# Design review: an antibody Fv against a bacterial DUF2283 domain-containing protein

Target sequence: MKFTYDPEADAAYFRLSKTRPQAAVEVREGVILHVTEHDKIVGIEILDAKSRLPIPALMKSPVADGAHSH

Starting Fv, heavy and light variable domains: VH: QVQLVQSGAEVKKPGSSVKVSCKASGYISGNPSIHWVRQAPGQGLEWMGEIKLRKGRTDYNQRFKGRVTITADESTSTAYMELSSLRSEDTAVYYCARVPSRAFKVPDIWGQGTLVTVSS VL: DIVMTQTPLSLSVTPGQPASISCRSSQSLVDSDGDNLLHWYLQKPGQSPQLLIYEASNRDSGVPDRFSGSGSGTDFTLKISRVEAEDVGVYYCMQYIQKPPTFGQGTKLEIK

Here is the predicted structure of the unmutated complex.
């Protein structure tokens, strides 16, 4: 799992899989699911992310930098 | 399925400008970018710049400094690349390509290409 | 700019035989999460580039499993286990660890 934030676009992305997405579905304004052709969720994208998410905390999280505490 | 369809071939004179369009058909994908890449006859691939379809932010290869302008019309899902002050060395096939997001920095879907011929 | 160097620049291969293409970068292509931002494309005659392998080793959907990618850091390889006639074209590696993204000079594959 990998978290990225684009400060220029104010967009956050949770990458759940290395599989490349085939489609994207906006389920709420600014909340986008990236899916494969079998509706498997491979990514979650959040627009206007600075007002919606704790970006500084997510940038330091083990999930955000892909580190695993084990 | 996302497809990128580009405008047709153009023949231009040195010193003029060309504007190539790239229309995305299919599904909107969050915050994708459209990249422009050219290929001179018998040559390799050269990146020119990009535009993020949401908010219209651009970035350019410094090699083209001031000659390339990339724009987009979000309502029609169309990106444009304008190259000014054309020279014979600008004769190339111009491709657009989609990059799905910052987390997938992969040009995955390419347009069919637009041949621009610059001749006097 | 990151320089991408491909070897060989051309290959002539008997059908059914393996092929291997090397790509070397002037700088590491590993991002902060350990992913290698190196992609492979095939440009068939008269066509636009098509994605084969992304992030060094992930085969794109619809790409035959005879194609595989490996490598890390500055040294990457594309392998075709058994070359077929439809594999003819020019193969490019590409980095997108930094801007400008850059491409190798291409490897032309032909059937002999």
């Amino acid at each position: 799992m990998k978290f990225t934030y684009d400060p220029e676009a104010d967009a956050a992305y949770f990458r759940l899989s290395k599989t490349r997405p085939q489609a994207a579905v906006e389920v709420r304004e600014g909340v986008i699911l990236h899916v494969t052709e079998h509706d498997k969720i491979v990514g979650i994208e959040i627009l206007d992310a600075k007002s919606r998410l704790p970006i500084p905390a997510l940038m330091k999280s083990p999930v955000a930098d892909g580190a695993h505490s084990h | 399925q996302v497809q990128l369809v580009q405008s047709g071939a153009e023949v231009k004179k040195p010193g003029s400008s060309v504007k190539v369009s790239c229309k995305a058909s299919g599904y909107i994908s969050g915050n994708p970018s459209i990249h422009w890449v050219r290929q001179a006859p018998g040559q390799g691939l050269e990146w020119m710049g990009e535009i993020k379809l949401r908010k219209g932010r651009t970035d350019y290869n410094q090699r083209f400094k001031g000659r390339v302008t990339i724009t987009a019309d979000e309502s029609t899902s169309t990106a444009y690349m304008e190259l000014s002050s054309l020279r014979s060395e600008d004769t190339a096939v111009y491709y657009c390509a989609r990059v799905p997001s910052r987390a997938f920095k992969v040009p995955d879907i390419w347009g069919q290409g637009t041949l621009v011929t610059v001749s006097s | 700019d990151i320089v991408m160097t491909q070897t060989p620049l051309s290959l002539s291969v008997t059908p059914g035989q393996p092929a291997s293409i090397s790509c070397r970068s002037s700088q590491s292509l590993v991002d902060s999460d350990g992913d290698n931002l190196l992609h492979w494309y095939l440009q068939k005659p008269g066509q636009s580039p098509q994605l084969l392998i992304y992030e060094a080793s992930n085969r794109d959907s619809g790409v035959p499993d005879r194609f595989s990618g490996s490598g890390s850091g500055t040294d990457f390889t594309l392998k075709i286990s058994r070359v077929e006639a439809e594999d003819v074209g020019v193969y490019y590696c590409m980095q997108y660890i930094q801007k400008p993204p850059t491409f190798g000079q291409g490897t032309k594959l032909e059937i002999k």

The site on this DUF2283 domain-containing protein spans several strands and their connecting loops. Target K2, R15, K18 and R20 form a basic patch that faces acidic side chains, mostly from the light chain. CDR-H3 lies against target Y13 and reaches P21, while CDR-H1 and CDR-H2 meet a mix of acidic and nonpolar target residues: E8, A9, A11, E45 and L47.

Nothing here has been measured: all structures and effects on binding are a model's predictions. Binder residues are labelled heavy or light, and numbering runs sequentially along each chain, with no antibody scheme. Each mutant is built on and compared with the parent, meaning the best design at that point.

## The basic patch

Light D35Q replaces a CDR-L1 aspartate that forms salt bridges with target K2 and K18. Predicted affinity for the target worsens. The glutamine only grazes target K18, and the salt bridges are gone. An amide can still form hydrogen bonds, but a position between lysines probably needs the negative charge.

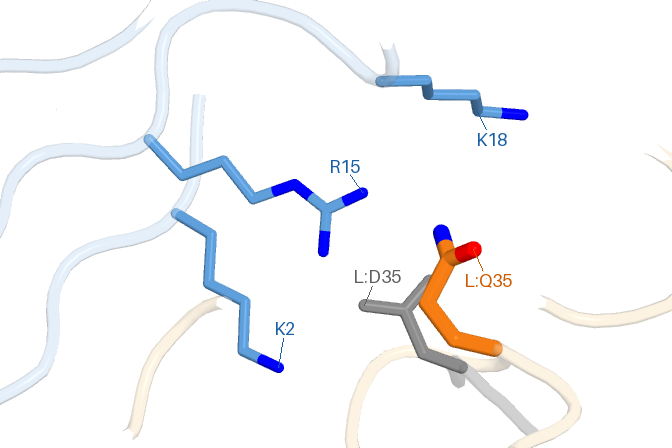
Light D35Q beside target K2, R15 and K18, with the old side chain in gray, the new one in orange and target residues in blue. Only one of the repeated predictions is pictured each time, with dashes for its possible hydrogen bonds; the text counts only contacts that most of the models share.

Heavy F104D puts an acid in place of the CDR-H3 phenylalanine that rests against target R15, R20 and P21. After this replacement, predicted affinity is far lower. The aspartate cannot be placed reliably, so its contacts are unknown. Although an acid looks complementary to nearby arginines, their flat guanidinium groups and aliphatic stems also suit an aromatic ring, and that packing is probably what matters here.

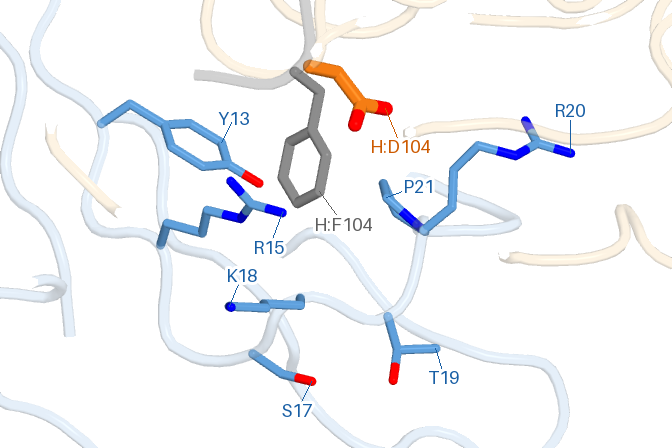
Heavy F104D with target Y13, R15 and the loop from S17 to P21.

Light E55L exchanges a CDR-L2 glutamate, salt-bridged to target R15, for leucine. Carrying it, the Fv is predicted to bind worse than the parent. Leucine makes only marginal contact with target R15. Light D35 picks up a salt bridge to that arginine, while heavy N31 loses its backbone hydrogen bond to target E45. The substitute pairing apparently does not make up for these losses.

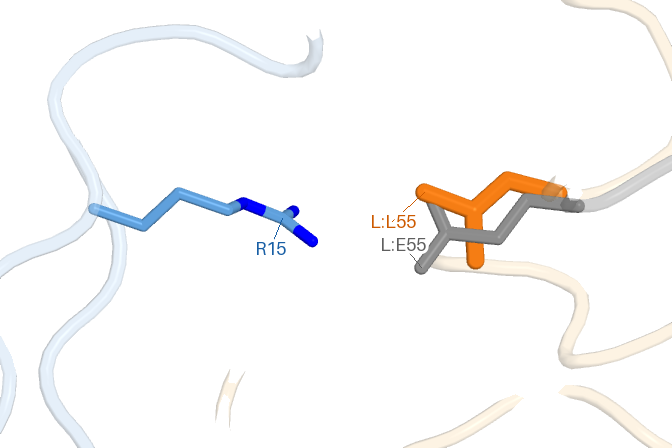
Light E55L next to target R15.

Light D60P removes the CDR-L2 aspartate that pairs with target R20. This yields a looser predicted binder. Proline scarcely reaches the arginine and has no charge to offer it, so the missing salt bridge is the simplest explanation.

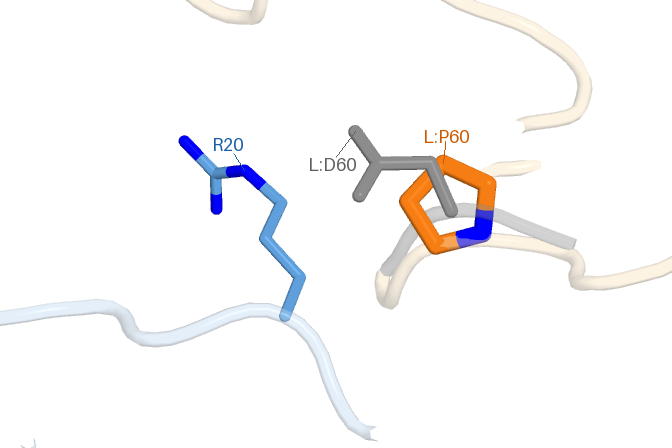
Light D60P next to target R20.

Light D60Q replaces the same partner of target R20 with a flexible, polar side chain. Computationally, this mutant compares very unfavorably with the parent. The glutamine's position is uncertain. Both neutral replacements suggest a need for the carboxylate, though the contacts do not explain why glutamine costs more than proline.

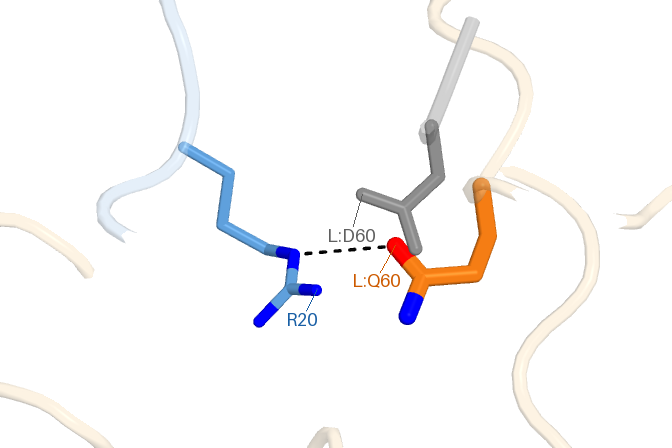
Light D60Q shown with target R20.

## CDR-H1, CDR-H2 and the light-chain acids

Heavy S29I enlarges a CDR-H1 serine that lightly brushes target A24 and H34. Given this replacement, the Fv is expected to bind about as well as the parent. Isoleucine settles against target A24 and I32, a reasonable nonpolar match, but the added packing brings no clear benefit and the serine stays.

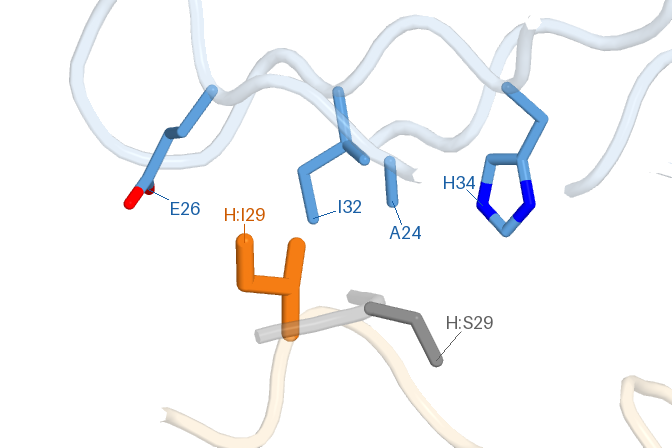
Heavy S29I among target A24, E26, I32 and H34.

Heavy R54N shortens the CDR-H2 arginine that lies against target L47. Computed affinity drops. Asparagine gives up that packing and makes only a glancing contact with target A9. The position probably needs a side chain large enough to cover the leucine.

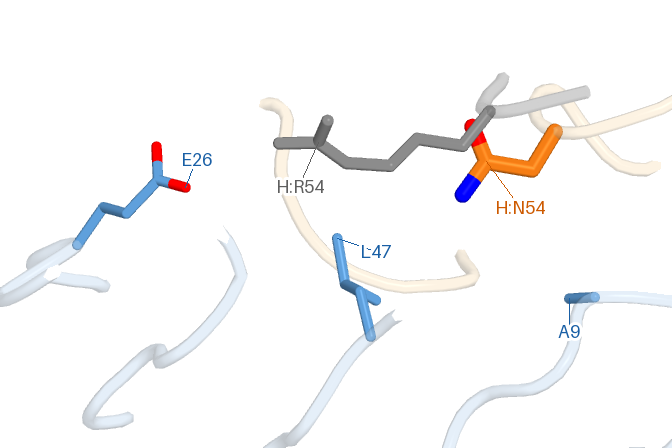
Heavy R54N with target A9, E26 and L47.

Light D35M puts a nonpolar side chain where aspartate bridges target K2 and K18. With methionine in place, modelled affinity is lower. It pairs with neither lysine and merely skims target R15. Polar glutamine and nonpolar methionine both fall short, which points to the lost charge as their common cause.

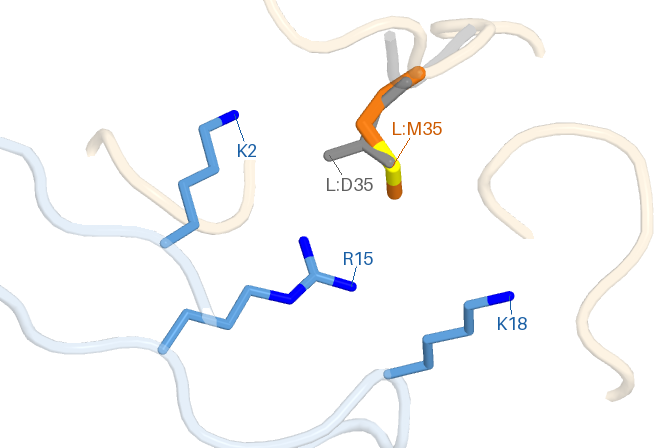
Light D35M near target K2, R15 and K18.

Heavy Y27I replaces a CDR-H1 tyrosine in faint contact with target A23 and A24. The Fv carrying it is expected to bind like the parent. Isoleucine retains only a slight touch on target A24, suggesting that the position is too peripheral for this exchange to matter. The tyrosine is kept.

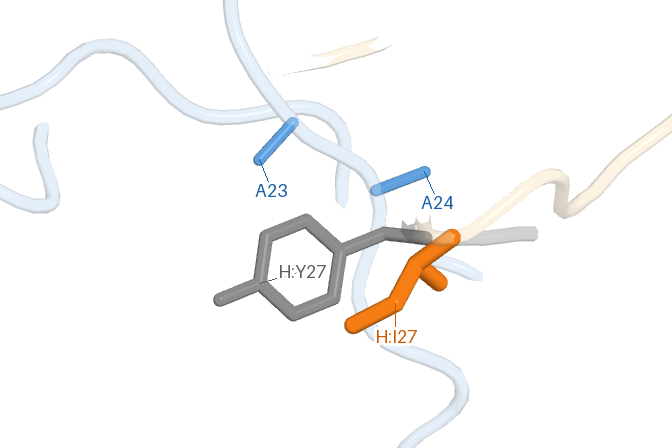
Heavy Y27I beside target A23 and A24.

Heavy N31R lengthens a CDR-H1 asparagine that sits against target A11 and hydrogen-bonds through its backbone to target E45. The replacement yields a weaker predicted binder. Arginine keeps the backbone bond and spreads over target A9, A11, E45 and L47, but heavy R54 loses its own packing on that leucine. The new arginine may crowd or repel its neighbor, so its wider reach comes at a price.

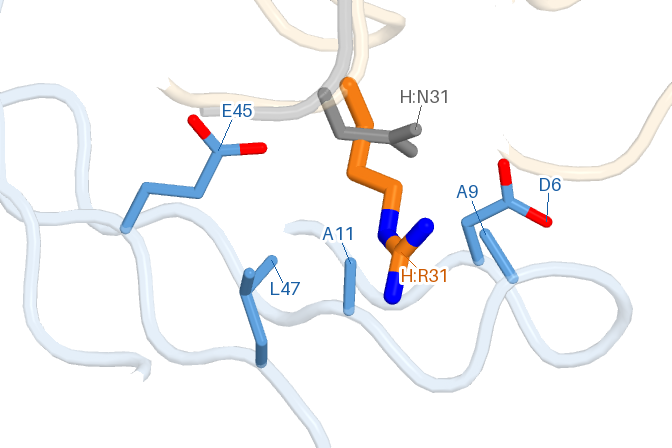
Heavy N31R among target D6, A9, A11, E45 and L47.

Light E55V puts a short, branched side chain in place of the glutamate paired with target R15. The computed comparison with the parent is unfavorable. No dependable placement emerges for valine. Like leucine, it cannot form a salt bridge, which plausibly accounts for both results. The parent is still the starting Fv.

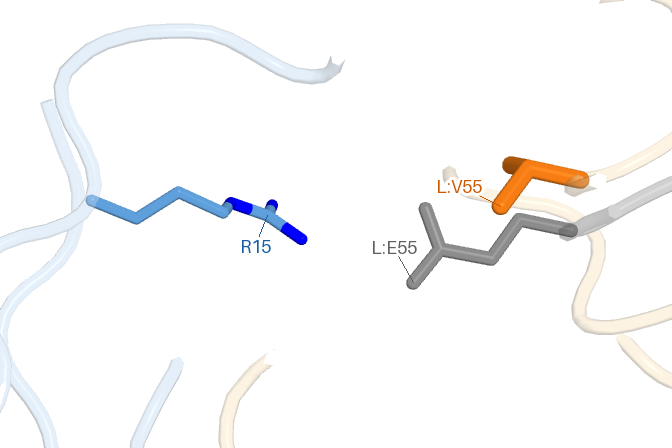
Light E55V next to target R15.

## The heavy-chain loops across the strands

Heavy R54Y introduces an aromatic ring where arginine leans on target L47. With this replacement, the Fv is predicted to bind better, and the mutant becomes the parent. Tyrosine packs against target A9 and L47 and hydrogen-bonds to target D48, while heavy K55 gains a hydrogen bond to the backbone of target A9. Taken with the asparagine result, this suggests that the position rewards a broad packing surface with a polar tip.

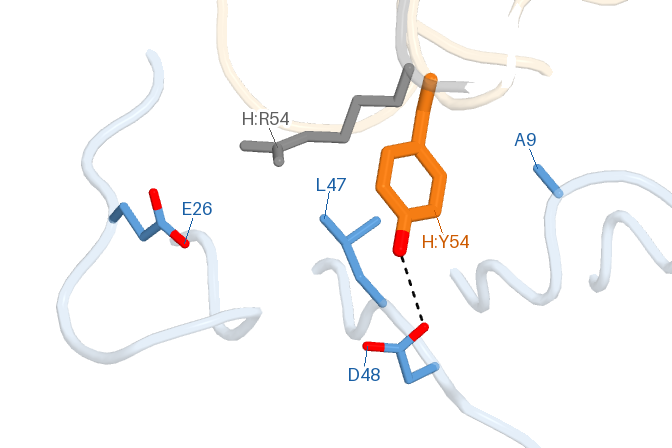
Heavy R54Y with target A9, E26, L47 and D48.

Heavy F104S removes the ring that, in this parent, lies against target R15, T19, R20 and P21. Predicted affinity falls sharply. Serine holds no persistent contact with the target, and the losses spread: heavy A103 loses its backbone hydrogen bond to target R15, heavy K55 its bond to target A9, and heavy S29 its packing on target I32. Light D35 gains a salt bridge to target R15. Since serine and aspartate are both so costly, the ring probably helps seat the whole Fv.

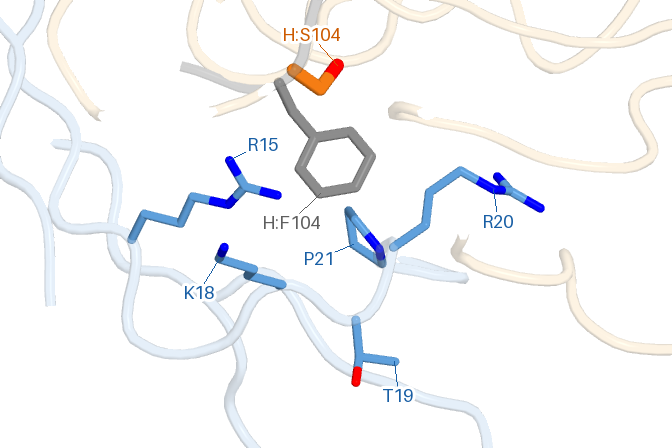
Heavy F104S with target R15, K18, T19, R20 and P21.

Heavy N31R returns, now alongside heavy Y54. Here the asparagine hydrogen-bonds to target D6, besides touching target A11 and making its backbone bond to target E45. After the replacement, expected affinity is lower. Arginine packs only against target L47; heavy Y54 loses its hydrogen bond to target D48, and heavy S29 comes away from target I32. In both backgrounds, the long side chain seems to interfere with heavy position 54.

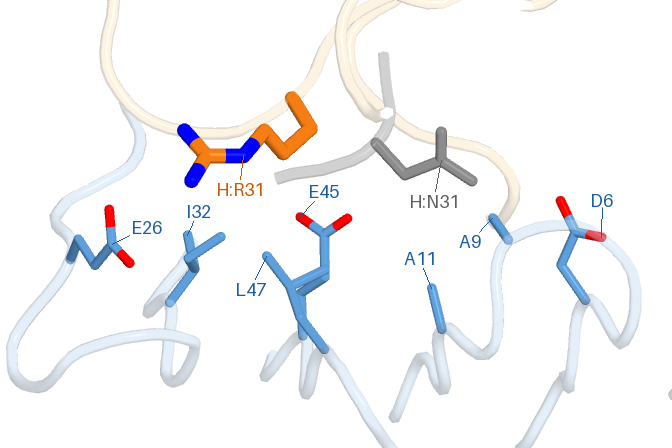
Heavy N31R with target D6, A9, A11, I32, E45 and L47.

Heavy R102I replaces a CDR-H3 arginine that packs against target D6 and, in this parent, forms a salt bridge with it. Carrying isoleucine, the Fv is predicted to bind better, and the replacement joins heavy R54Y in the parent. The new side chain rests on target T4. The salt bridge is gone, as is the hydrogen bond from heavy N31 to target D6. A compact nonpolar group on this strand may be worth more than an ion pair, whose partners must shed water to meet.

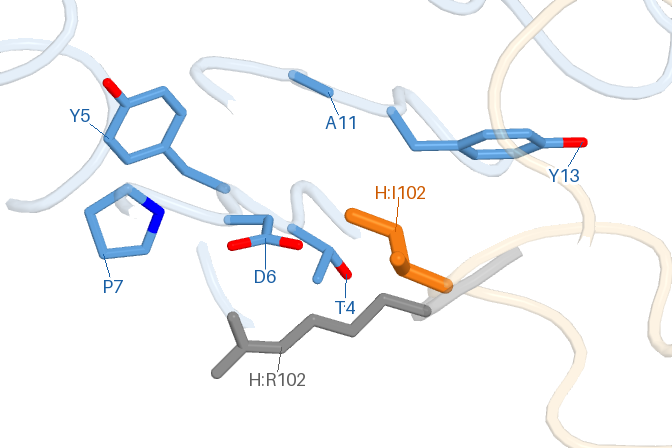
Heavy R102I near target T4, D6 and Y13.

Heavy R57I replaces a CDR-H2 arginine that lies along target E8 and pairs with its charge. Applied to the parent, it yields a tighter predicted binder and is carried forward too. Isoleucine covers target E8 and A9, and heavy I102 gains packing against target D6. Close nonpolar contact with the alanine and the glutamate's stem apparently outweighs the salt bridge.

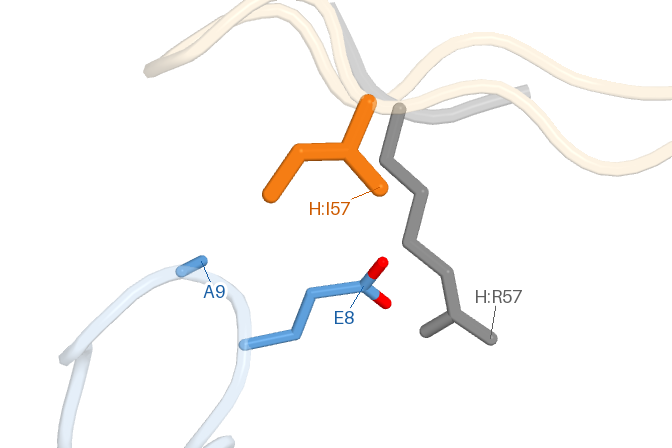
Heavy R57I beside target E8 and A9.

## CDR-L1 and target K2

Light L29V trims a CDR-L1 leucine that has no lasting contact with the target. Computationally, the mutant binds comparably to the parent. Valine does not engage the target either, which is probably why little changes, and the leucine is retained.

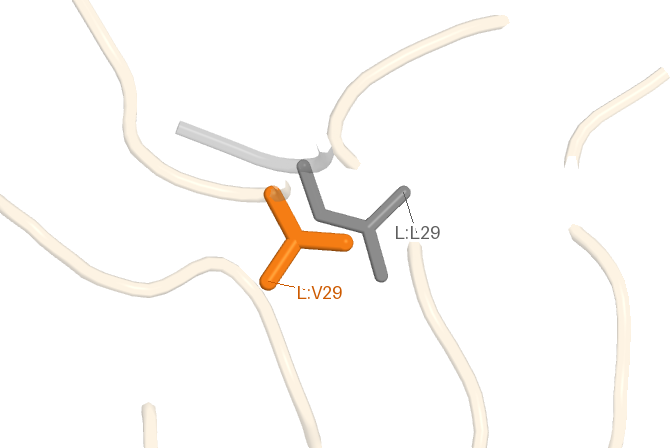
Light L29V, with no target residue close enough to be drawn.

Light D33S removes an aspartate that both packs against target K2 and forms a salt bridge with it. If the Fv is given serine here, it is expected to bind much as before. Serine keeps the packing without the charge. Light D31 and D35 also pair with this lysine in the parent, which may make the lost bridge dispensable. The parent is unchanged.

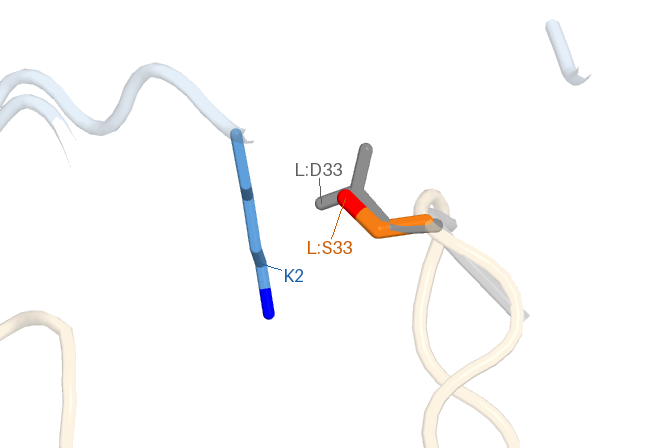
Light D33S next to target K2.

## The assembled interface

The best design carries heavy R54Y, R57I and R102I, with the light chain unaltered. It is predicted to bind far better than the starting Fv, and its interface is modelled with confidence.

Final Fv: VH: QVQLVQSGAEVKKPGSSVKVSCKASGYISGNPSIHWVRQAPGQGLEWMGEIKLYKGITDYNQRFKGRVTITADESTSTAYMELSSLRSEDTAVYYCARVPSIAFKVPDIWGQGTLVTVSS VL: DIVMTQTPLSLSVTPGQPASISCRSSQSLVDSDGDNLLHWYLQKPGQSPQLLIYEASNRDSGVPDRFSGSGSGTDFTLKISRVEAEDVGVYYCMQYIQKPPTFGQGTKLEIK

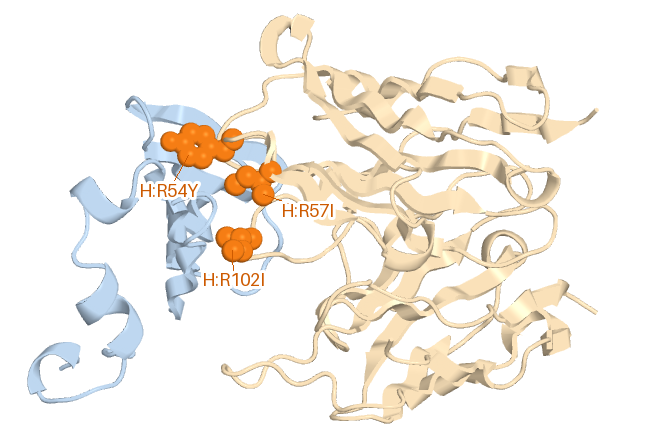
The whole final complex, with the target in pale blue, the binder in pale orange and the side chains that differ from the start as orange spheres.

## What each part of the site wants

At the basic patch, the predictions favor acids: light D35 for target K2 and K18, light E55 for target R15, and light D60 for target R20. Every neutral replacement tried at these positions weakens predicted binding, whereas light D33 tolerates serine. Heavy D108 and light Y54 also engage target R20, but their contributions are untested. Heavy F104 is best kept aromatic despite its basic surroundings. In the final model it contacts target Y13, R15, T19, R20 and P21, and small polar substitutes are among the costliest changes.

Across the rest of the site, the predictions favor close packing over positive charge. Heavy position 54 suits tyrosine, which in the final model covers target L47 and hydrogen-bonds to the backbone of target D48. Isoleucine suits heavy position 57, against target E8 and A9, and heavy position 102, against target T4, D6 and Y13. Target D6 still has a charged partner in heavy K52.

The modelled results argue against arginine in place of the compact heavy N31, and against shortening heavy position 54 to asparagine. The nonpolar replacements tried at heavy positions 27 and 29 and light position 29 make little difference. Overall, the predictions favor an aromatic anchor in CDR-H3, carboxylates facing the basic patch, and well-fitted uncharged side chains at heavy positions 54, 57 and 102.